Engineer: The target is the Ner winged helix-turn-helix DNA-binding domain-containing protein from Acetobacteraceae, and the binder is a nanobody. It covers a mostly greasy patch of helices, edged by short loops and several positive charges. These are the two chains, each numbered sequentially from its first residue.
Target: MAQKPMGMHPEDIKAALRKMFGSLAAFSVMIGRDSRAVSKTIATPGYSVPIEREIAKALKVAVKAIWPDRYHSDGTPVSFVVPRIPTALRGSAHRQNEVAA
Starting nanobody: EVQLVESGGGLVQPGGSLRLSCTASGMNFGTYMMGWYRQAPGNQRELAATIFGETYPYYADSVKGRFTISRDKNTVYLQMNSLKPEDTAVYYCHLVRSRSGGRVDDYWGQGTQVTVSS

Predicted complex (target, then binder):
Amino acid sequence: MAQKPMGMHPEDIKAALRKMFGSLAAFSVMIGRDSRAVSKTIATPGYSVPIEREIAKALKVAVKAIWPDRYHSDGTPVSFVVPRIPTALRGSAHRQNEVAA
Amino acid sequence: EVQLVESGGGLVQPGGSLRLSCTASGMNFGTYMMGWYRQAPGNQRELAATIFGETYPYYADSVKGRFTISRDKNTVYLQMNSLKPEDTAVYYCHLVRSRSGGRVDDYWGQGTQVTVSS
């Protein structure tokens, strides 16, 4: 049985983008986003599916091949429930990014 | 101060070709990203093509195979072949320089009109 594909290591994703565009910030601005948006997308599952797709397009690799754990087998994105960082009272927490699927 | 000087726009028939150029002055030699964005009337500005250094071109899907970006030092060129009426837009030269701390400086030219019409 073959092991589940590992995807790309975050440092390999960043290195490839830096080689092609100079920096993650330059790539972010090129795709019309805040200069930190690409870095946040790489670091945080569920932060931005549209930016994941832009990264995949730039690298000429399927988005699921980059992040197998962020996508279902049919290619649709996995929904991530992001717990609030001040989670001492989880029942009172408010969502910041993504609601449950 | 960085200045971008564009040339090469004009009127051309469908199927024709144009070559845009843009020269950056006030830059030290180095690696940075240059490219072309375009804006048709009533639309948002959109990427057409970029090149990082002299080696790494990147194209919007709408122009891939028809446009070729190249660069010689501080001058970027856009060869536009097989032009279509939907390529009609103002084309803006863009330069992106990365700074420390994850910041960028970016600069825009004044734009050059490309019109593709019978």
What does the nanobody meet on that surface?

Analyst: The target's helices offer F21, A25, A26, V29, M30 and I31 as a hydrophobic floor. Its K19, K57 and K60 supply positive charge, E54 is the lone acid, and G22, S23 and G32 sit in loops. In the starting nanobody, M33 in CDR1 touches F21, A26 and M30. From CDR2, F52 covers M20, F21 and G22, while Y58 reaches F21, M30 and A58. From CDR3, V104 rests against A25, A26 and V29, and S98 hydrogen-bonds to S23. The framework adds a hydrogen bond from Y37 to the backbone of M30 and a salt bridge from D61 to the target's K57.

Engineer: How far can these contacts and the verdicts on each swap be trusted?

Analyst: Both are computed, not measured: a structure prediction model builds each complex, and the effect on binding is judged from how it scores the interface. Whether any of these designs really binds is unknown.

Engineer: Take CDR3 first. Does V104→I help or hurt predicted binding?

Analyst: It hurts, and by a large margin in the prediction. The starting design stays in place. V104 lies against the target's A25, A26 and V29, but with isoleucine the model finds no placement it trusts, so there are no new contacts to compare. Isoleucine is just as greasy and only slightly larger, so the likely inference is that space here is tight.

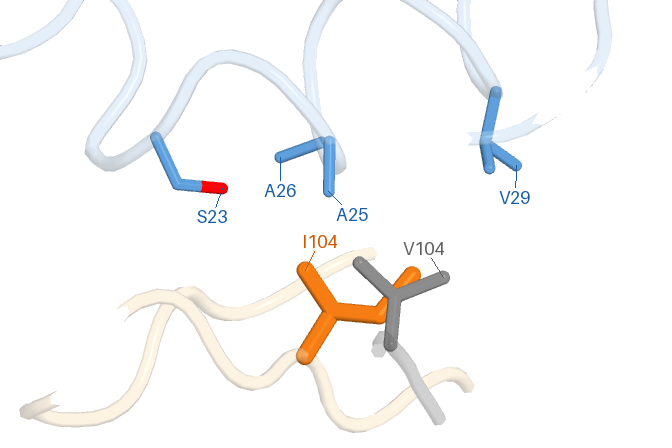
Close-up of V104→I, with the old side chain in gray, the new one in orange, and the target's S23, A25, A26 and V29 in blue. Throughout, dashed lines are the polar contacts of just the one model drawn; the text goes by what most predictions agree on, which may be fewer bonds.

Engineer: In CDR2, what does Y58→F do to the predicted strength of the complex?

Analyst: It weakens it greatly, so Y58 stays. The tyrosine touches the target's F21, M30 and A58; the phenylalanine variant has no dependable predicted pose. The swap keeps the aromatic ring and removes only the hydroxyl, which suggests that this polar group matters, although the starting model shows no hydrogen bond from it.

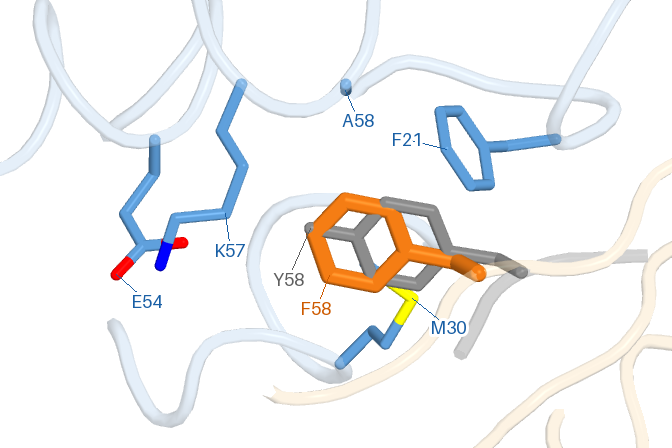
Close-up of Y58→F, showing the target's F21, M30, E54, K57 and A58.

Engineer: Also in CDR2, how does predicted affinity change with F52→G?

Analyst: Predicted affinity rises, and G52 is carried forward. F52 lies over the target's M20, F21 and G22, whereas the glycine only grazes M20 and F21. Elsewhere, Y37 gains a hydrogen bond to the backbone of G32, and both L47 and Y58 pick up I31. In exchange, L47 lets go of M30, and Y58 lets go of F21 and M30. One inference is that removing the bulky ring lets neighboring residues settle better.

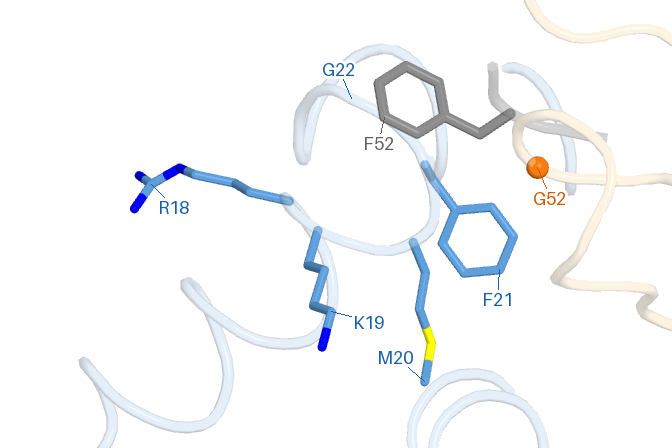
Close-up of F52→G, showing the target's R18, K19, M20, F21 and G22.

Engineer: With G52 in place, is Y58→K a predicted downgrade from the best design so far?

Analyst: Yes, a large one, and it is set aside. Y58 now touches the target's I31, K57 and A58 and hydrogen-bonds to E54. The lysine variant yields no pose the model can commit to. Lysine could in principle pair with acidic E54, but it brings no aromatic ring, and that may be the greater loss.

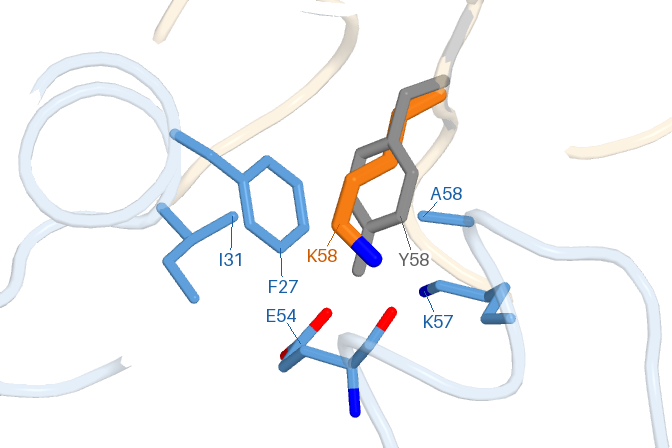
Close-up of Y58→K, the variant laid onto the earlier design's pose, showing the target's F27, I31, E54, K57 and A58.

Engineer: Back in CDR3, is the D106→S variant predicted to be a tighter or a looser binder than the best design so far?

Analyst: Neither; predicted affinity is about the same, and D106 is kept. The aspartate rests against the target's V29, while the shorter serine only brushes it, and the nanobody's H94 loses its own contact with V29. The inference is that this contact at the edge of the site contributes little.

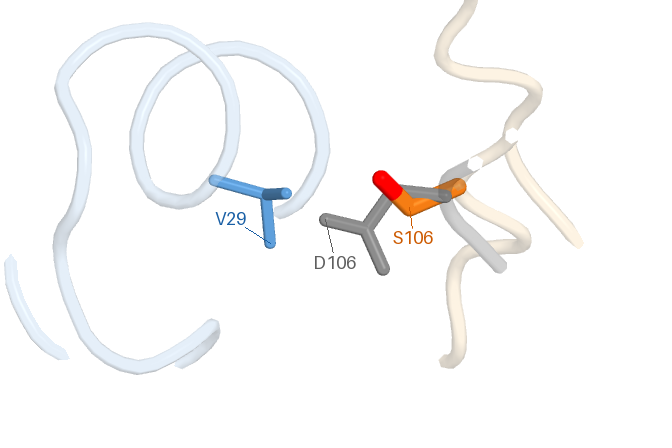
Close-up of D106→S, showing the target's V29.

Engineer: How does the T50→V variant in CDR2 bind, compared with the best design so far?

Analyst: More weakly, by prediction, so T50 remains. Both side chains touch the target's M30, and the only listed loss is H94's contact with V29. Those contacts do not fully explain the result. Valine is similar in size but lacks threonine's hydroxyl, so lost polarity is a possible cause.

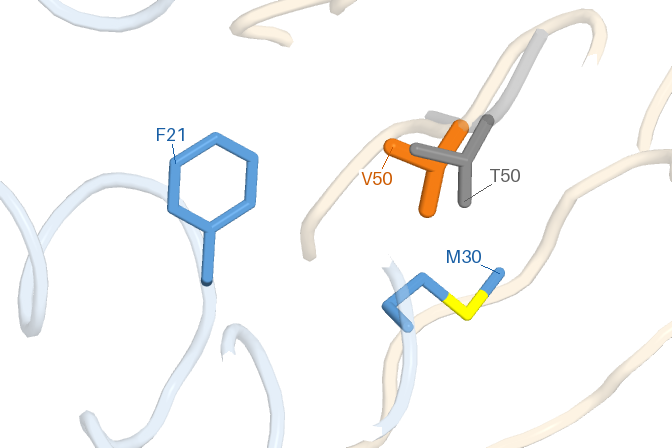
Close-up of T50→V, showing the target's F21 and M30.

Engineer: Position 104 again, this time with a large aromatic. Does V104→W help or hurt predicted binding?

Analyst: It hurts badly in the prediction, and V104 stays. The valine sits against the target's A25, A26 and V29, and the tryptophan variant has no pose worth trusting. Set beside the isoleucine result, this fits the inference that the site has little room for anything larger than valine.

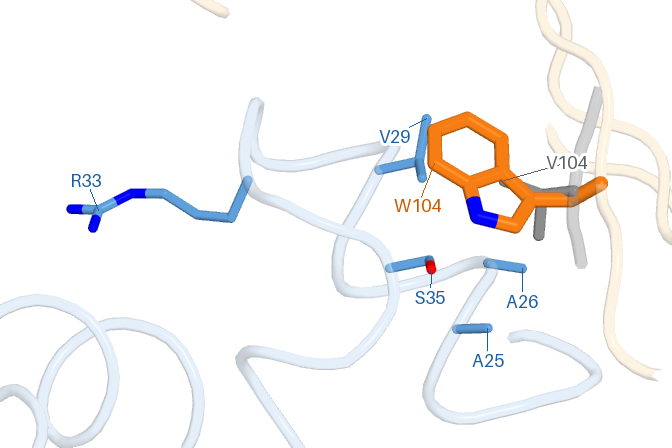
Close-up of V104→W, the variant laid onto the earlier design's pose, showing the target's A25, A26, V29, R33 and S35.

Engineer: In CDR1, what does M33→I do to the predicted strength of the complex?

Analyst: It strengthens it, and I33 joins G52 in the best design so far. M33 touches the target's F21 and M30; I33 keeps both and adds A26. Y58 also regains M30, while H94 gives up V29. A more compact side chain that is still hydrophobic plausibly suits this greasy surface better.

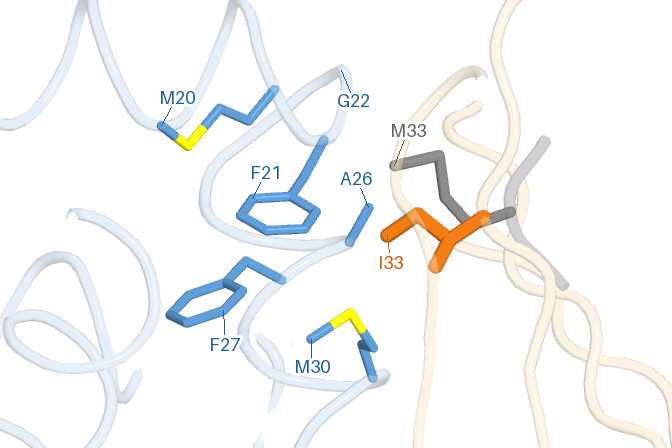
Close-up of M33→I, showing the target's M20, F21, G22, A26, F27 and M30.

Engineer: Nearby in CDR1, how does predicted affinity change with T31→I?

Analyst: Predicted affinity falls, so the threonine is retained. T31 only skims the target's G22, while I31 makes fuller contact with it. The added contact does not explain the decline. It does show that more touching is not automatically better; trading a polar side chain for a greasy one may carry a cost here.

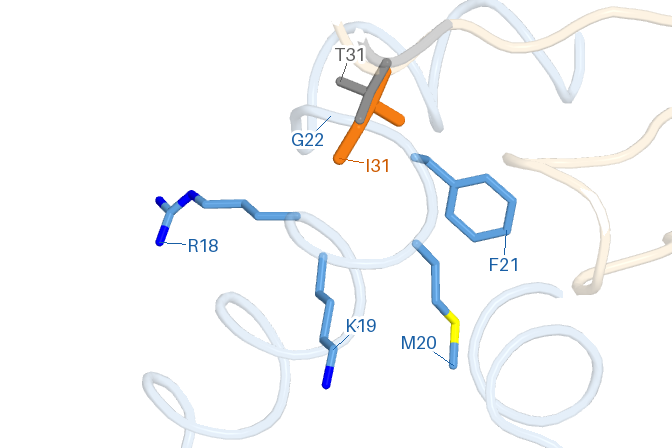
Close-up of T31→I, the old binder laid onto the new pose, showing the target's R18, K19, M20, F21 and G22.

Engineer: Should Y58→R be considered a predicted downgrade from the best design so far?

Analyst: Yes, a downgrade, and it is not kept. In this design Y58 touches the target's M30, I31, E54, K57 and A58 and hydrogen-bonds to E54. R58 forms a salt bridge with E54, hydrogen-bonds to the backbone of M30 and still touches M30 and I31, but it gives up K57 and A58. Nearby, Y56 gains F21, M30 and a hydrogen bond to E54 while leaving K19, and Y37 loses its hydrogen bonds to the backbones of M30 and G32. The inference is that a charge pair does not make up for the missing aromatic ring.

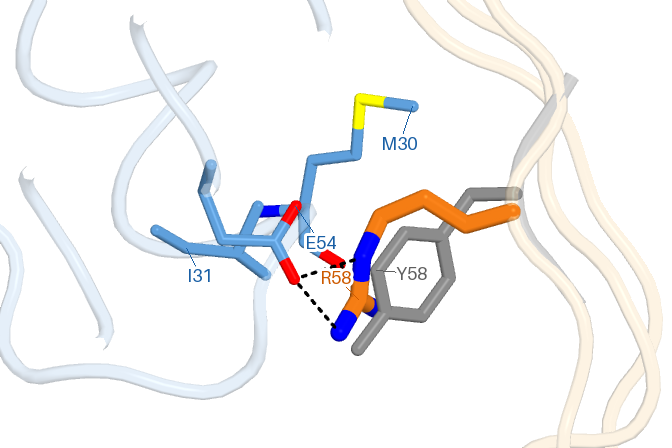
Close-up of Y58→R, the old binder laid onto the new pose, showing the target's M30, I31 and E54.

Engineer: Next door, is the Y59→F variant predicted to be tighter or looser than the best design so far?

Analyst: Neither; the two are about level in predicted affinity, and Y59 stays. Position 59 meets the target's K57 through a hydrogen bond from its own backbone, and that bond is present with either side chain. It makes sense, then, that losing the tyrosine's hydroxyl changes little.

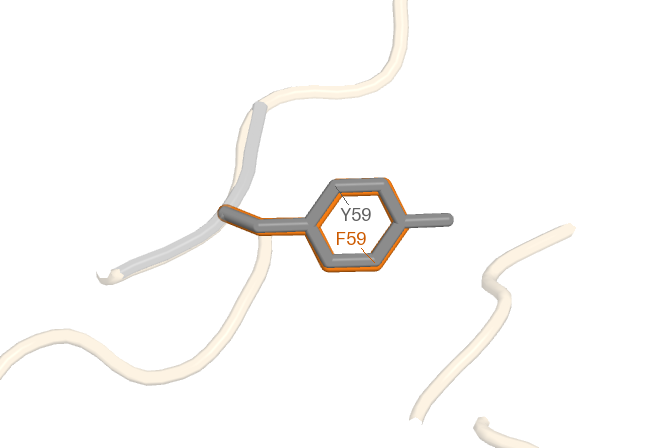
Close-up of Y59→F; no target residue lies close enough to be drawn.

Engineer: Y58→K was judged before I33 came in. How does it bind now, compared with the best design so far?

Analyst: More weakly again, by prediction, so Y58 holds its place. This time there is a usable pose, though a shifted one. K58 forms a salt bridge with the target's E54 and touches I31, but the tyrosine's contacts with M30, K57 and A58 are gone. T31 gains F21 and G22, and Y56 gains F21 but drops K19. Y37 loses both of its backbone hydrogen bonds. As with arginine, pairing with E54 seems not to replace what the aromatic ring provides.

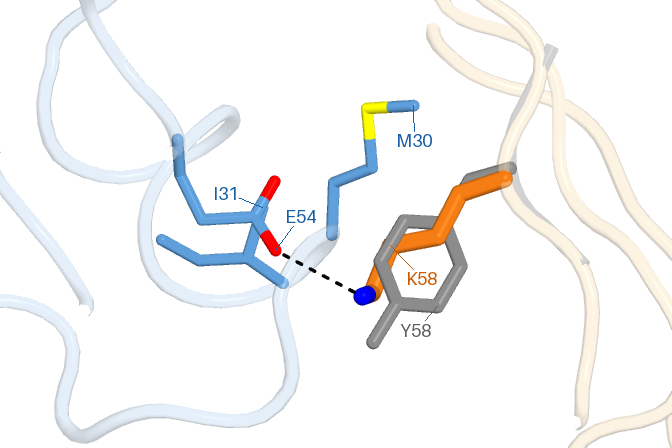
Close-up of Y58→K on the later design, the old binder laid onto the new pose, showing the target's M30, I31 and E54.

Engineer: What about a small greasy residue there? Does Y58→V help or hurt predicted binding?

Analyst: It hurts, with a large predicted loss, and it goes no further. V58 keeps only I31 out of the tyrosine's set of M30, I31, E54, K57 and A58, and the hydrogen bond to E54 disappears. The surrounding changes match those seen with lysine: T31 gains F21 and G22, Y56 trades K19 for F21, and Y37 loses its two hydrogen bonds. Valine has neither an aromatic ring nor a polar group, a likely reason for the size of the drop.

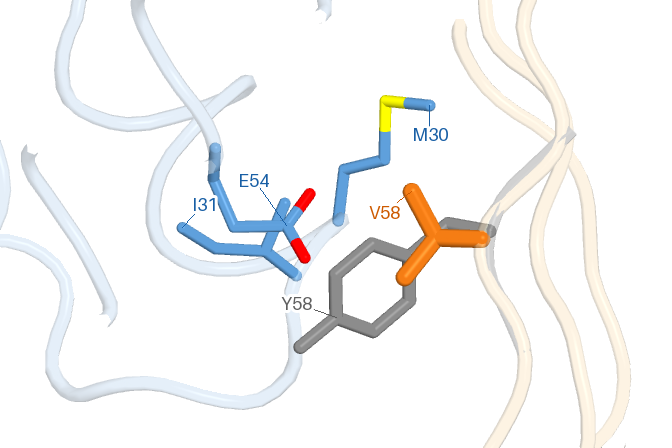
Close-up of Y58→V, the old binder laid onto the new pose, showing the target's M30, I31 and E54.

Engineer: In the same loop, what does G53→L do to the predicted strength of the complex?

Analyst: It weakens it severely, so G53 is kept. Glycine and leucine alike make only a marginal contact with the target's M20, yet the whole pose shifts. T50 gains a hydrogen bond to the backbone of M30, while Y37 loses its bonds to the backbones of M30 and G32, and Y56 leaves K19. Leucine adds bulk without adding real contact, so crowding is a reasonable inference.

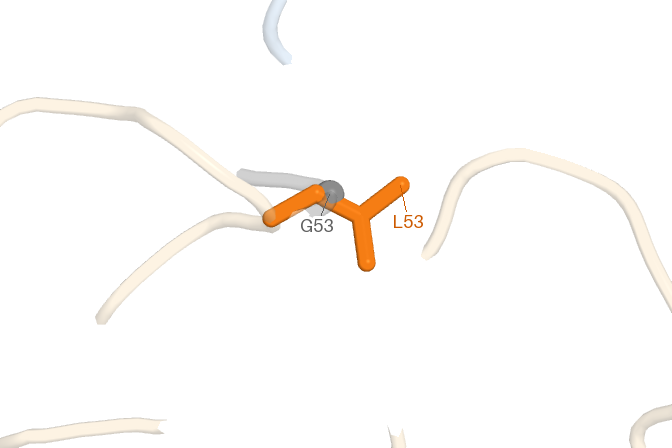
Close-up of G53→L; no target residue lies close enough to be drawn.

Engineer: And in CDR3, how does predicted affinity change with G102→A?

Analyst: It falls, and G102 stays. Either residue only grazes the target's A25. T50 gains a hydrogen bond to the backbone of M30, S98 gains one to the backbone of S23, and Y56 gains F21 but loses K19. Y37 again loses both of its hydrogen bonds. With gains and losses this mixed, the contacts do not settle why the alanine variant does worse.

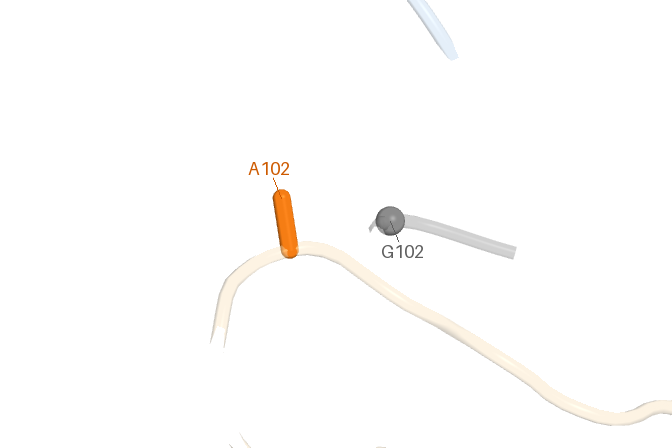
Close-up of G102→A; no target residue lies close enough to be drawn.

Engineer: Is S98→A, also in CDR3, a predicted downgrade from the best design so far?

Analyst: Yes, a downgrade, and the serine is kept. S98 hydrogen-bonds to the target's S23, whereas A98 only skims G22 and S23. The pose shifts too: T31 gains F21 and G22, T50 gains a hydrogen bond to the backbone of M30, Y56 leaves K19, and Y37 loses both of its bonds. The likeliest cost is the serine's polar group, which alanine lacks.

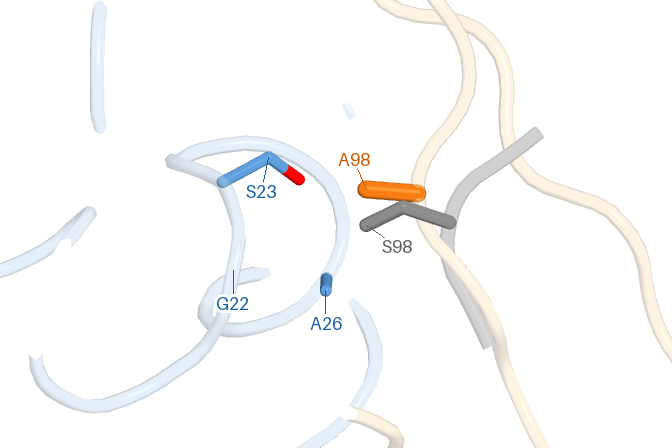
Close-up of S98→A, showing the target's G22, S23 and A26.

Engineer: At the far end of CDR2, is the P57→K variant predicted to be tighter or looser than the best design so far?

Analyst: Tighter, by prediction, and the nanobody's K57 is carried forward with G52 and I33. The proline sits at the fringe, near the target's K60. The new lysine hydrogen-bonds to the target's own K57 through its backbone, so attraction between charges is not the evident source of the gain. The pose shifts as well: T31 gains F21 and G22, T50 gains a hydrogen bond to the backbone of M30, Y56 drops K19, and Y37 loses both bonds. Those same surrounding changes accompany the weaker S98→A, so they cannot explain the improvement alone. The new backbone bond may contribute.

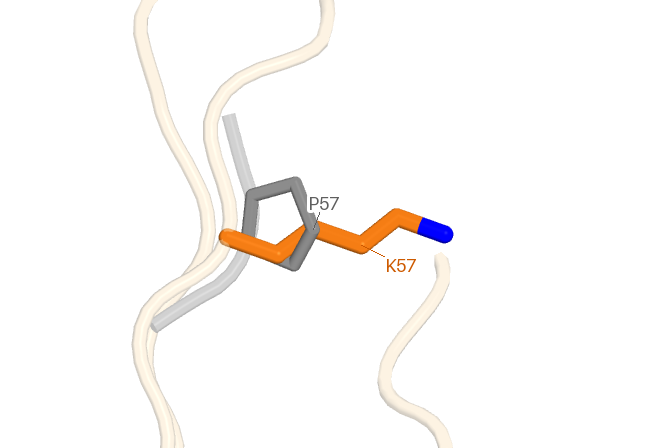
Close-up of P57→K, the old binder laid onto the new pose; no target residue lies close enough to be drawn.

Engineer: With all three swaps in place, how does R103→G in CDR3 bind, compared with the best design so far?

Analyst: About as well, by prediction, so it is not adopted. Neither the arginine nor the glycine holds a steady contact with the target. That fits the level result and suggests that the arginine's charge does little here.

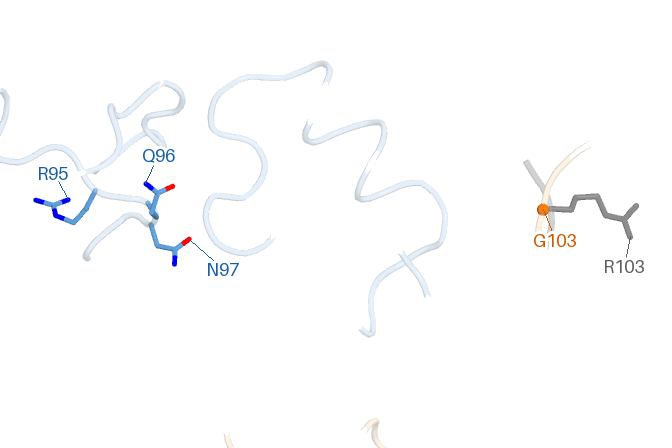
Close-up of R103→G, showing the target's R95, Q96 and N97.

Engineer: Which design finishes on top?

Analyst: The one carrying F52→G, M33→I and P57→K, with a large predicted gain over the start.
Final nanobody: EVQLVESGGGLVQPGGSLRLSCTASGMNFGTYIMGWYRQAPGNQRELAATIGGETYKYYADSVKGRFTISRDKNTVYLQMNSLKPEDTAVYYCHLVRSRSGGRVDDYWGQGTQVTVSS

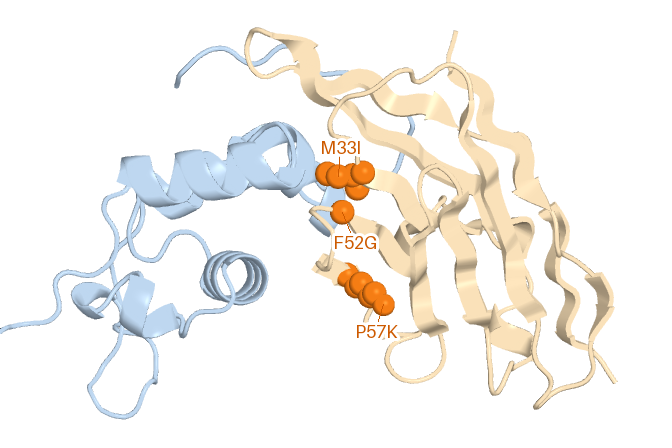
The whole final complex, with the target in pale blue, the nanobody in pale orange, and the side chains that differ from the start as orange spheres.

Engineer: What does this target want from a binder, then?

Analyst: The predictions favor compact hydrophobic side chains over the helical floor. Isoleucine at 33 meets the target's F21, A26 and M30. Valine at 104 lies against A25 and A26, and both larger replacements tried there are predicted to be far worse.

They favor tyrosine at 58. Phenylalanine, lysine, arginine and valine all lose ground, which points to a need for ring and hydroxyl together; a positive charge facing E54 is not enough. In the final model Y56 makes the hydrogen bond to E54, with Y58 close beside it, so the two tyrosines are best considered together, though Y56 itself is never varied.

Small polar side chains suit the edges. Serine at 98 hydrogen-bonds to S23, and threonine at 50 bonds to the backbone of M30 in the final model. Threonine at 31 is also preferred to isoleucine, for reasons the contacts leave open.

Glycine is favored at 52, 53 and 102, so added bulk there is best avoided. Lysine at 57 is preferred to proline, but its contact runs through the backbone, so the result is no proof that the charge itself helps. Positions 59, 103 and 106 look tolerant of the single swaps tried, which makes them reasonable places to vary when other properties need attention.